Redesigning an antibody against TraD

The target is the conjugal transfer protein TraD from Lysobacter, or possibly one domain of it. The site is helical and rich in arginine, with a tyrosine near one end and two lysines near the other.

Target sequence: MDQREKLRLRIARAHQRLAQMDADDVYRAQRAAVRARQNRERRMRKQRKRWAELVVLTGADHLDDAQLVAALLRAAEEGSTPQLREEAQRIGTAYLQRRPLPPDLQ

Starting antibody Fv: VH: QVQLPESGPRLVKPSETLSLTCSVSGESIITEDDELTWIRQHPGKGLEWIGNIFYNGIALYSPSLKTRLTISIDTSKNQFYLRLNSATAADTAVYYCARLNWEIDDDDDEQKLNAVWGQGTTVTVSS VL: DIVMTQSPLSLPVTPGEPASISCRSSQSLLDDDDENYLDWYLQKPGQSPQLLIYLASNRASGVPDRFSGSGSGTYFTLKISRVEAEDVGVYYCMQSLRLPITFGQGTKVEIK

Predicted starting complex, target first:
Amino acid sequence: MDQREKLRLRIARAHQRLAQMDADDVYRAQRAAVRARQNRERRMRKQRKRWAELVVLTGADHLDDAQLVAALLRAAEEGSTPQLREEAQRIGTAYLQRRPLPPDLQ
Amino acid sequence: QVQLPESGPRLVKPSETLSLTCSVSGESIITEDDELTWIRQHPGKGLEWIGNIFYNGIALYSPSLKTRLTISIDTSKNQFYLRLNSATAADTAVYYCARLNWEIDDDDDEQKLNAVWGQGTTVTVSS
Amino acid sequence: DIVMTQSPLSLPVTPGEPASISCRSSQSLLDDDDENYLDWYLQKPGQSPQLLIYLASNRASGVPDRFSGSGSGTYFTLKISRVEAEDVGVYYCMQSLRLPITFGQGTKVEIK
């Protein structure tokens, strides 16, 4: 029996076990999946609010869309270099200590 | 405002199939956040859970009804359905559909349960 | 099946006075997420049920703060701090921890 055949047998057995799950387990799994998806969406929504506040906090709201895009592309490129990332973190941390985000966004 | 009208025949003959439709209407559609439910209330009695269905079509049934019961969903029509085969006089009741969904309140980051019930429809099983 | 037992089954009240309804479950309703899967519903005369309290103690949207829920495990209480005429109806506790989902027998609250 080759490796592909063995894998197919394992998948088939896993499907049979899932089909035999207790109704309670199925109900709990559905509730958990709904809550997990909502928690991911909540975290993303809060993160977008944080990013919007950082634009205002830093005065970058004076930039037009093209200027802002260019600044962000440069920052993303520099973030792939460890030394530049560490320096940006140092500068940003110091700035946020002087001008912190609102408490509900921290 | 979200409304859940139930519809279907109000008189069912014994041995026939009781079939109901719940339509989600108003400013809302069925989403992955929803838990959709059928409940019934016998004359002068309390509430009895019939079954649930989720957006992905997974249905869960009361054990006492499971052998006769099918719950299904059509998300494109914004509807879910109840079929109860081999009806008897014991199935005479008011039938409710309900929509439960968890949402996160932006103001306090806490989960909040929303529950909307239909107005109910009386189904009589009689010769 | 988890059996839900309400007390009292009939509760005559005077407007302005407090009221209390208890609900016992045959098994603990506390789950691994530290939540109690116990809800309270009110069915006013001629209406469908409406959610009052979810997860033992949380008021549903639009529910007045005179309603409060408490309890954990197998014993739960719904309190109305000052009963109003619009609070009449049948109150049900419900568990959603295990299938089948089950309700208490109901407590009929009515004006004396």

Antibody residues carry a VH or VL label and are numbered sequentially along each chain; unlabelled residues belong to the target. All structures and binding outcomes here are computed, and none has been tested in the lab.

1. Problem: Where does VH N56G/I104E with VL L97E land relative to the starting design? Solution: On par in predicted binding. VH E104 still lies against R42 and adds a salt bridge to R45, while VL E97 pairs with R28 and R31. Glycine at VH 56 gives up a hydrogen bond to Q30, which may offset those gains. The starting design stays.

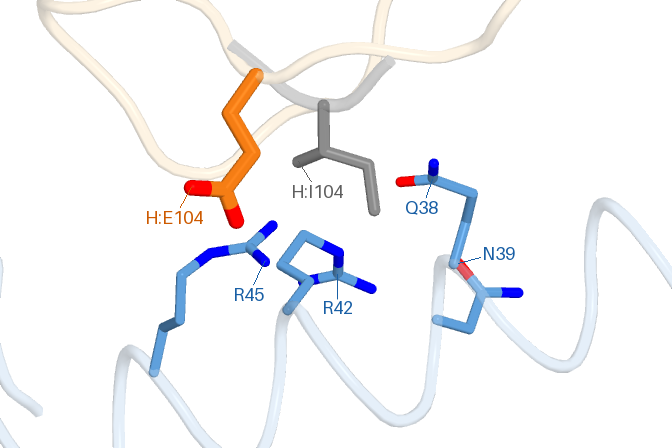
VH I104E near R42 and R45, with the old side chain gray, the new one orange and target residues blue. Here and below, any dashes link polar atoms that lie close in one sampled model; the description keeps to bonds found in a majority of the models.

2. Problem: VH D33Q with VL D31W/L99E: good idea or bad idea for binding? Solution: Bad idea; predicted binding drops sharply. The variant has no reliable pose, so its contacts are unknown. The original aspartates form salt bridges to R37, R28 and R31, and VL L99 rests on A23 and Y27. Removing those charge pairs while putting an acid near D24 is a plausible cause.

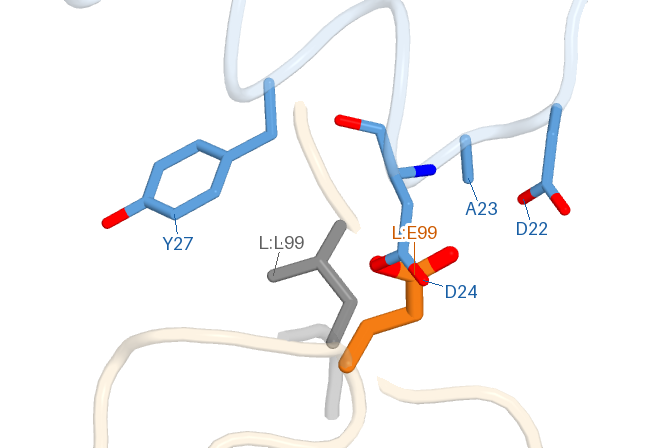
VL L99E near A23, D24 and Y27, with the variant laid onto the earlier design's pose.

3. Problem: With VH I104D and VL Y37E/L99V, would the complex be more or less stable? Solution: Less stable, by prediction. All three replacements shrink side chains that touch the target: VH I104 at R42, VL Y37 at R31 and R35, and VL L99 at A23 and Y27. Lost packing may be responsible, but the new pose is too uncertain to tell.

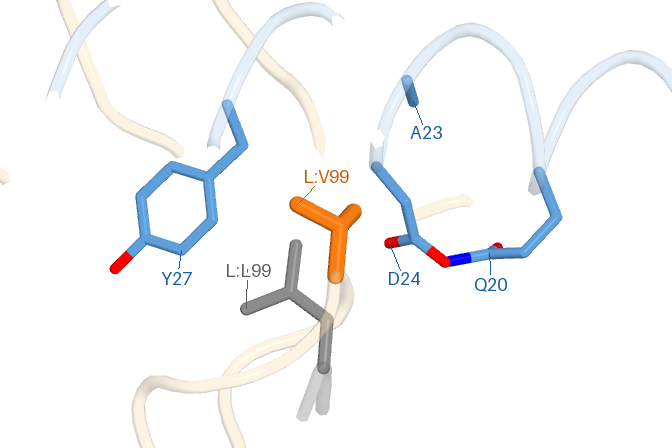
VL L99V beside Q20, A23, D24 and Y27.

4. Problem: Where does VH D109W land relative to the starting design? Solution: Above it in predicted binding. The aspartate only grazes R42 and K46. Tryptophan, in the third VH binding loop, lies against R42, R45, K46, K49, D104 and L105, with hydrogen bonds to R42 and D104. Arginine and lysine have long hydrocarbon stems, which probably explains why a broad ring suits this positive patch. This becomes the best design so far.

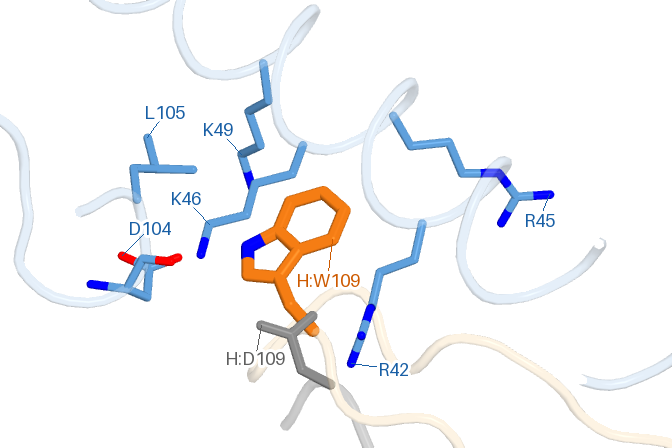
VH D109W among R42, R45, K46, K49, D104 and L105.

5. Problem: Is VH E35D/L60Y with VL D32Q a good or bad idea? Solution: Bad; modelled binding drops. The shorter VH D35 loses its hydrogen bond and packing with Y27. VH Y60 gains a hydrogen bond to Q30 but leaves A23, and VL 32 loses a faint contact with R28. VH I58 and VH I104 also lose packing, so the cost may be spread out.

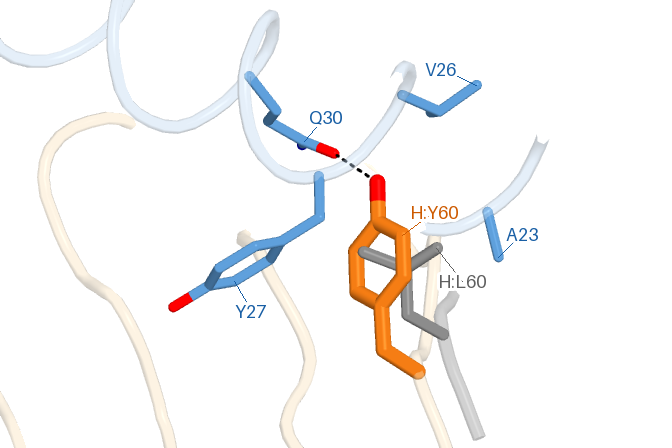
VH L60Y beside A23, V26, Y27 and Q30.

6. Problem: Would VH D33T make the complex more or less stable? Solution: About equally stable in the model. Threonine gives up a salt bridge to R37 and a hydrogen bond to Q38 but sits against both residues, suggesting that charge is optional here. The replacement is set aside.

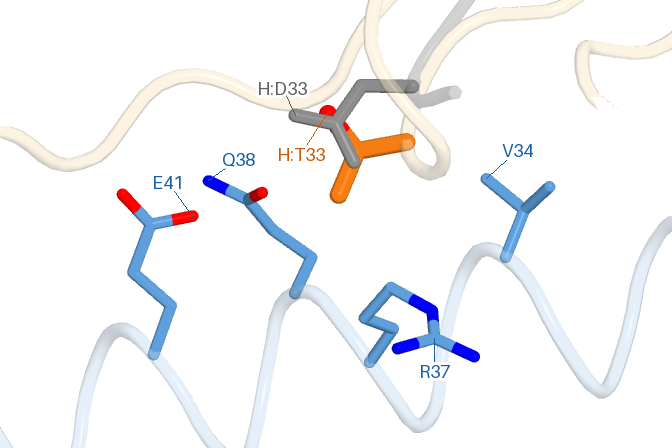
VH D33T near V34, R37, Q38 and E41.

7. Problem: Where does VH W109D/Q111R with VL L97H land against the best design so far? Solution: On par in predicted binding, and it is not kept. The tryptophan's broad contact shrinks to a salt bridge with R42, VH R111 brings positive charge near R35, and VL H97 only skims the target. New salt bridges from VH D106 to K49 and VL D33 to R35 may compensate, though the contacts do not fully explain the tie.

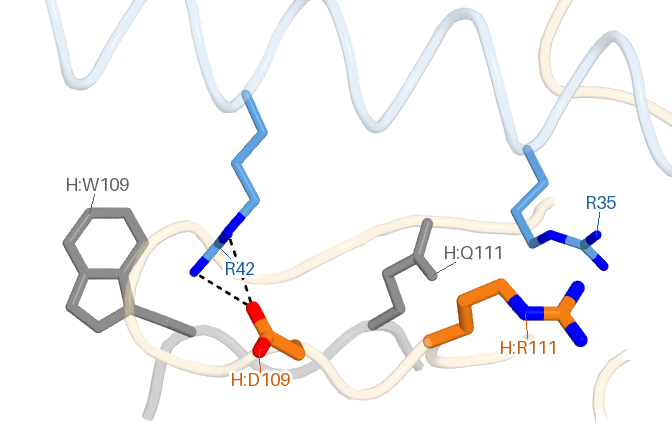
VH W109D/Q111R near R35 and R42, with the old binder laid onto the new pose.

8. Problem: VH E35D/N56D with VL D31N: good idea or bad? Solution: Neither, really; predicted binding holds steady. VH D35 loosens from Y27, VH D56 keeps the hydrogen bond to Q30, and VL N31 gives up salt bridges to R28 and R31. New backbone hydrogen bonds to Y27, R31 and R37 may balance the losses. Nothing carries forward.

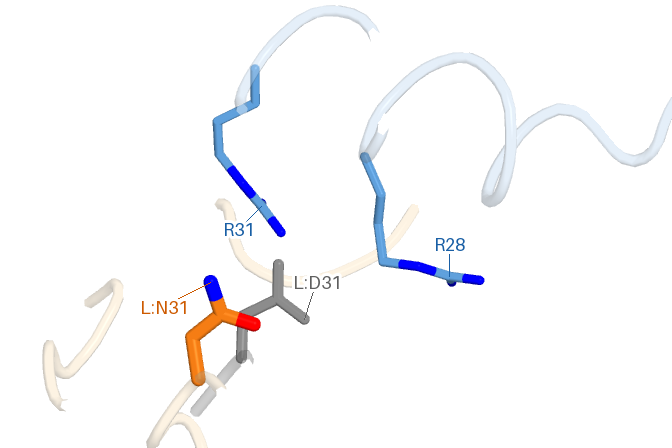
VL D31N beside R28 and R31.

9. Problem: With VH L60N/Q111I and VL L99I, is the complex more or less stable? Solution: More stable, by prediction. VH N60 trades packing on A23, V26 and Y27 for a hydrogen bond to Q30. VH I111 drops hydrogen bonds to R35 and nestles against Q38, N39 and R42, while VL I99 keeps its backbone hydrogen bonds and adds packing on D24. The isoleucines may fit the helix more snugly, but the credit cannot be divided. All three join the best design so far.

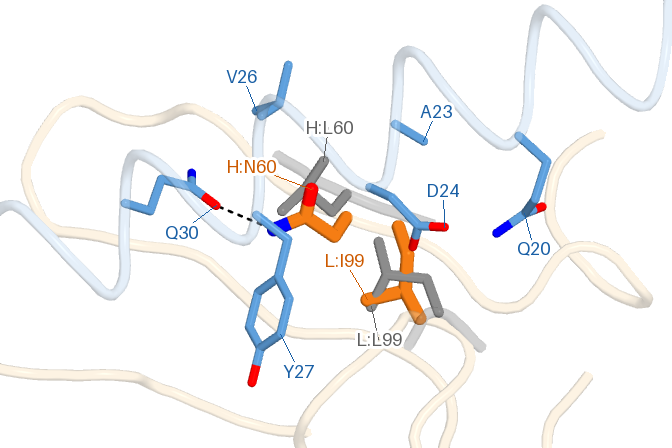
VL L99I and VH L60N near A23, D24, Y27 and Q30.

10. Problem: Where does VL Y37Q land relative to that design? Solution: Level with it in modelled binding, so tyrosine stays. Glutamine forms a hydrogen bond to R31 in place of the ring's packing. Elsewhere VL D31 loses its salt bridges while hydrogen bonds to Y27 and Q38 appear, apparently an even trade.

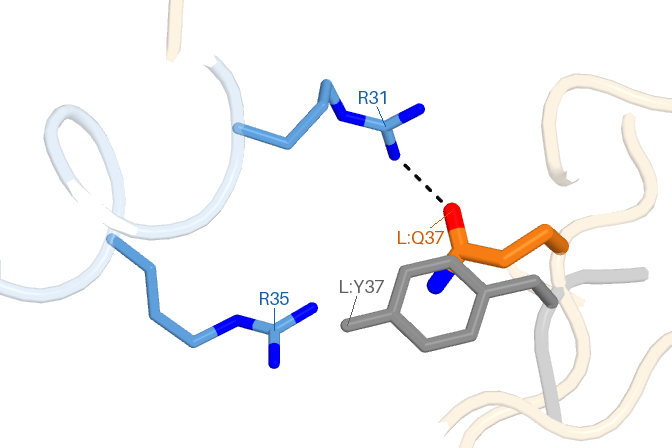
VL Y37Q beside R31 and R35.

11. Problem: Is VL R98Y good or bad for binding? Solution: Neither; predicted affinity holds. Arginine forms a salt bridge with D24 but sits near the like charge of R28. Tyrosine simply leans on D24, so losing both the attraction and the repulsion may cancel out. Arginine stays.

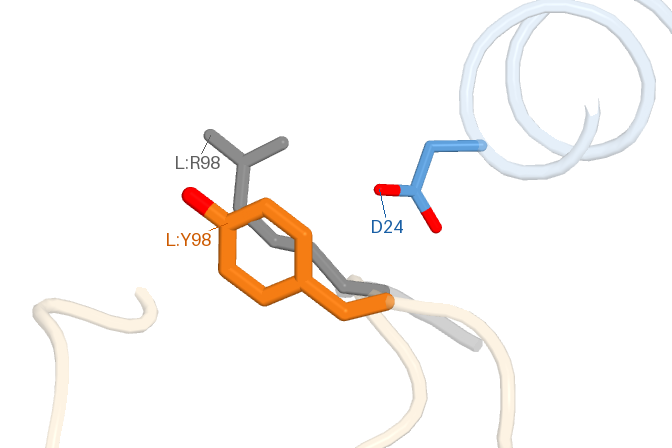
VL R98Y beside D24.

12. Problem: Would VH W109D/I111R with VL I99L leave the complex more or less stable? Solution: Less stable in the model. VH D109 offers just a salt bridge to R42 where tryptophan covers a whole patch. VH R111 abandons the packing on Q38, N39 and R42 and approaches the positive R35, and VL L99 stops packing on A23 and D24. Lost packing and charge repulsion probably both contribute.

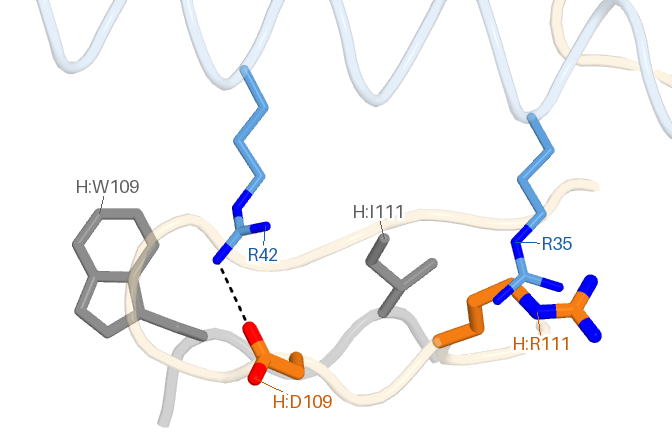
VH W109D/I111R near R35 and R42, with the old binder laid onto the new pose.

13. Problem: Where does VH D33K/D106L with VL D32S land against the best design so far? Solution: About level in predicted binding, and it is not kept. VH K33 loses the salt bridge to R37 but rests on Q38, again suggesting that this position needs no acid. The other two positions make little contact before or after.

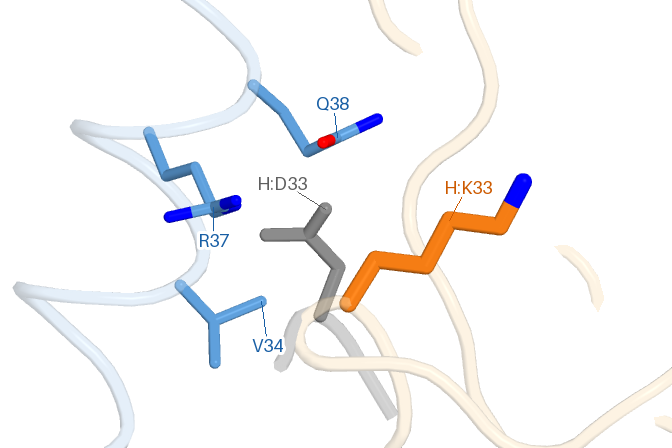
VH D33K near V34, R37 and Q38.

14. Problem: VH N60L/W109D with VL I99L: good idea or bad? Solution: Bad idea; computed binding falls. VH L60 exchanges the Q30 hydrogen bond for its original packing, and VL L99 makes the same contacts as isoleucine. VH D109 pairs with K49 but loses the ring's wide footprint. That loss is the likeliest cause, although trial 7 suggests its cost depends on the surrounding residues.

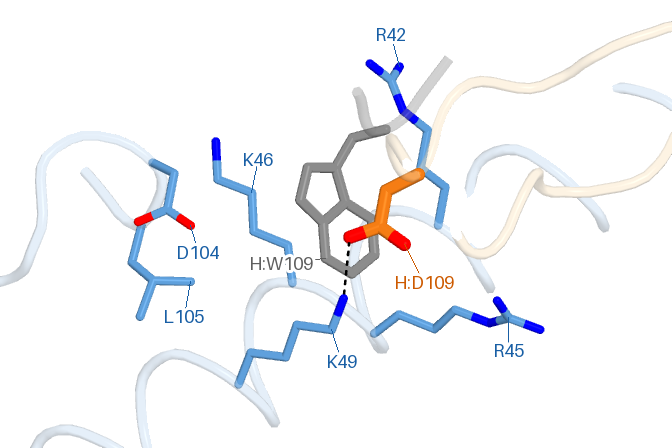
VH W109D among R42, R45, K46, K49, D104 and L105.

15. Problem: With VH I104V and VL D31E/L97G, is the complex more or less stable? Solution: Predicted stability is about equal. Valine still covers E41, R42 and R45, and VL E31 keeps the salt bridge to R28 while losing the one to R31. VL 97 bonds to R31 through its backbone, which glycine can also do. None is kept.

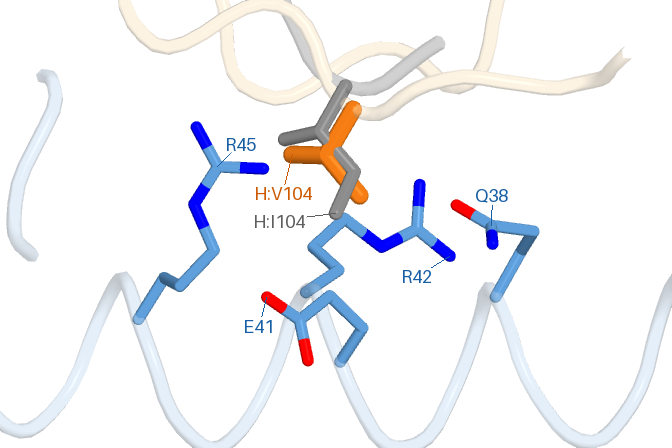
VH I104V near E41, R42 and R45.

16. Problem: Where does VH D33T/D107S with VL I101P land relative to the best design so far? Solution: Above it in predicted binding, and all three are kept. VH T33 again trades polar bonds for packing on R37 and Q38. VH 107 still only brushes D104, and proline, like isoleucine, rests on Y27. Elsewhere VH E35 gains a salt bridge to R31 and framework VH W49 meets Y27, while some hydrogen bonds to Q30 disappear. Since VH D33T alone ties in trial 6, the gain may come from the other replacements or from the combination.

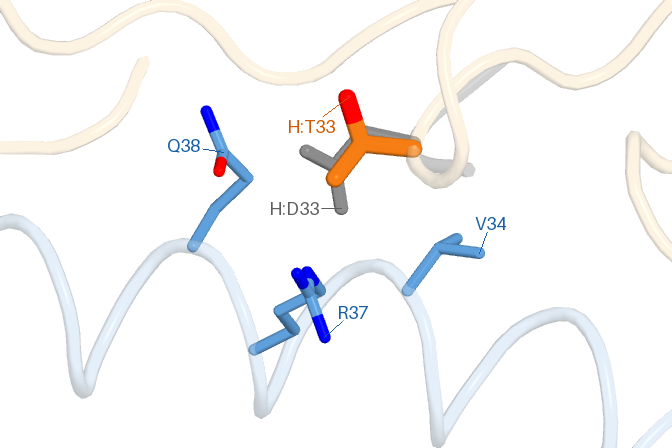
VH D33T near V34, R37 and Q38.

The best design overall carries VH D33T/L60N/D107S/D109W/Q111I and VL L99I/I101P. Its predicted binding is far better than the starting design's, with moderate confidence in the modelled interface.

Final design: VH: QVQLPESGPRLVKPSETLSLTCSVSGESIITETDELTWIRQHPGKGLEWIGNIFYNGIANYSPSLKTRLTISIDTSKNQFYLRLNSATAADTAVYYCARLNWEIDDSDWEIKLNAVWGQGTTVTVSS VL: DIVMTQSPLSLPVTPGEPASISCRSSQSLLDDDDENYLDWYLQKPGQSPQLLIYLASNRASGVPDRFSGSGSGTYFTLKISRVEAEDVGVYYCMQSLRIPPTFGQGTKVEIK

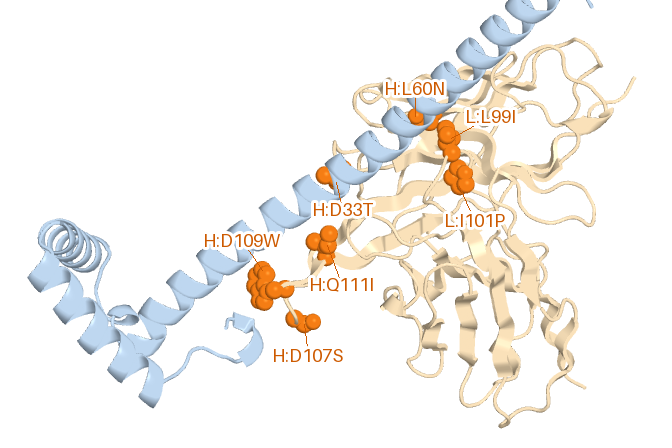
The final complex, with the target pale blue, the binder pale orange and side chains that differ from the start as orange spheres.

The predictions favor a binder that packs along this charged helix. The clearest preference is for tryptophan at VH 109, against R45, K46, K49, D104 and L105. Branched hydrophobic side chains suit VH 104 and VH 111 around R42, though the evidence comes from combined replacements. At the other end, VL I99, VL P101, VH W49 and VH N60 gather around Y27, while VH F54 covers Q30, R31 and V34.

Acids at VH 32 and 35 and VL 31, 33 and 35 pair with R28, R31, R35 and R37, yet extra salt bridges do not reliably improve predicted binding, and VH 33 and VL 97 tolerate varied side chains. The predictions argue against combinations that shrink several packing residues, swap the VH 109 tryptophan for aspartate once VH 111 is isoleucine, or strip out salt bridges while placing an acid at VL 99.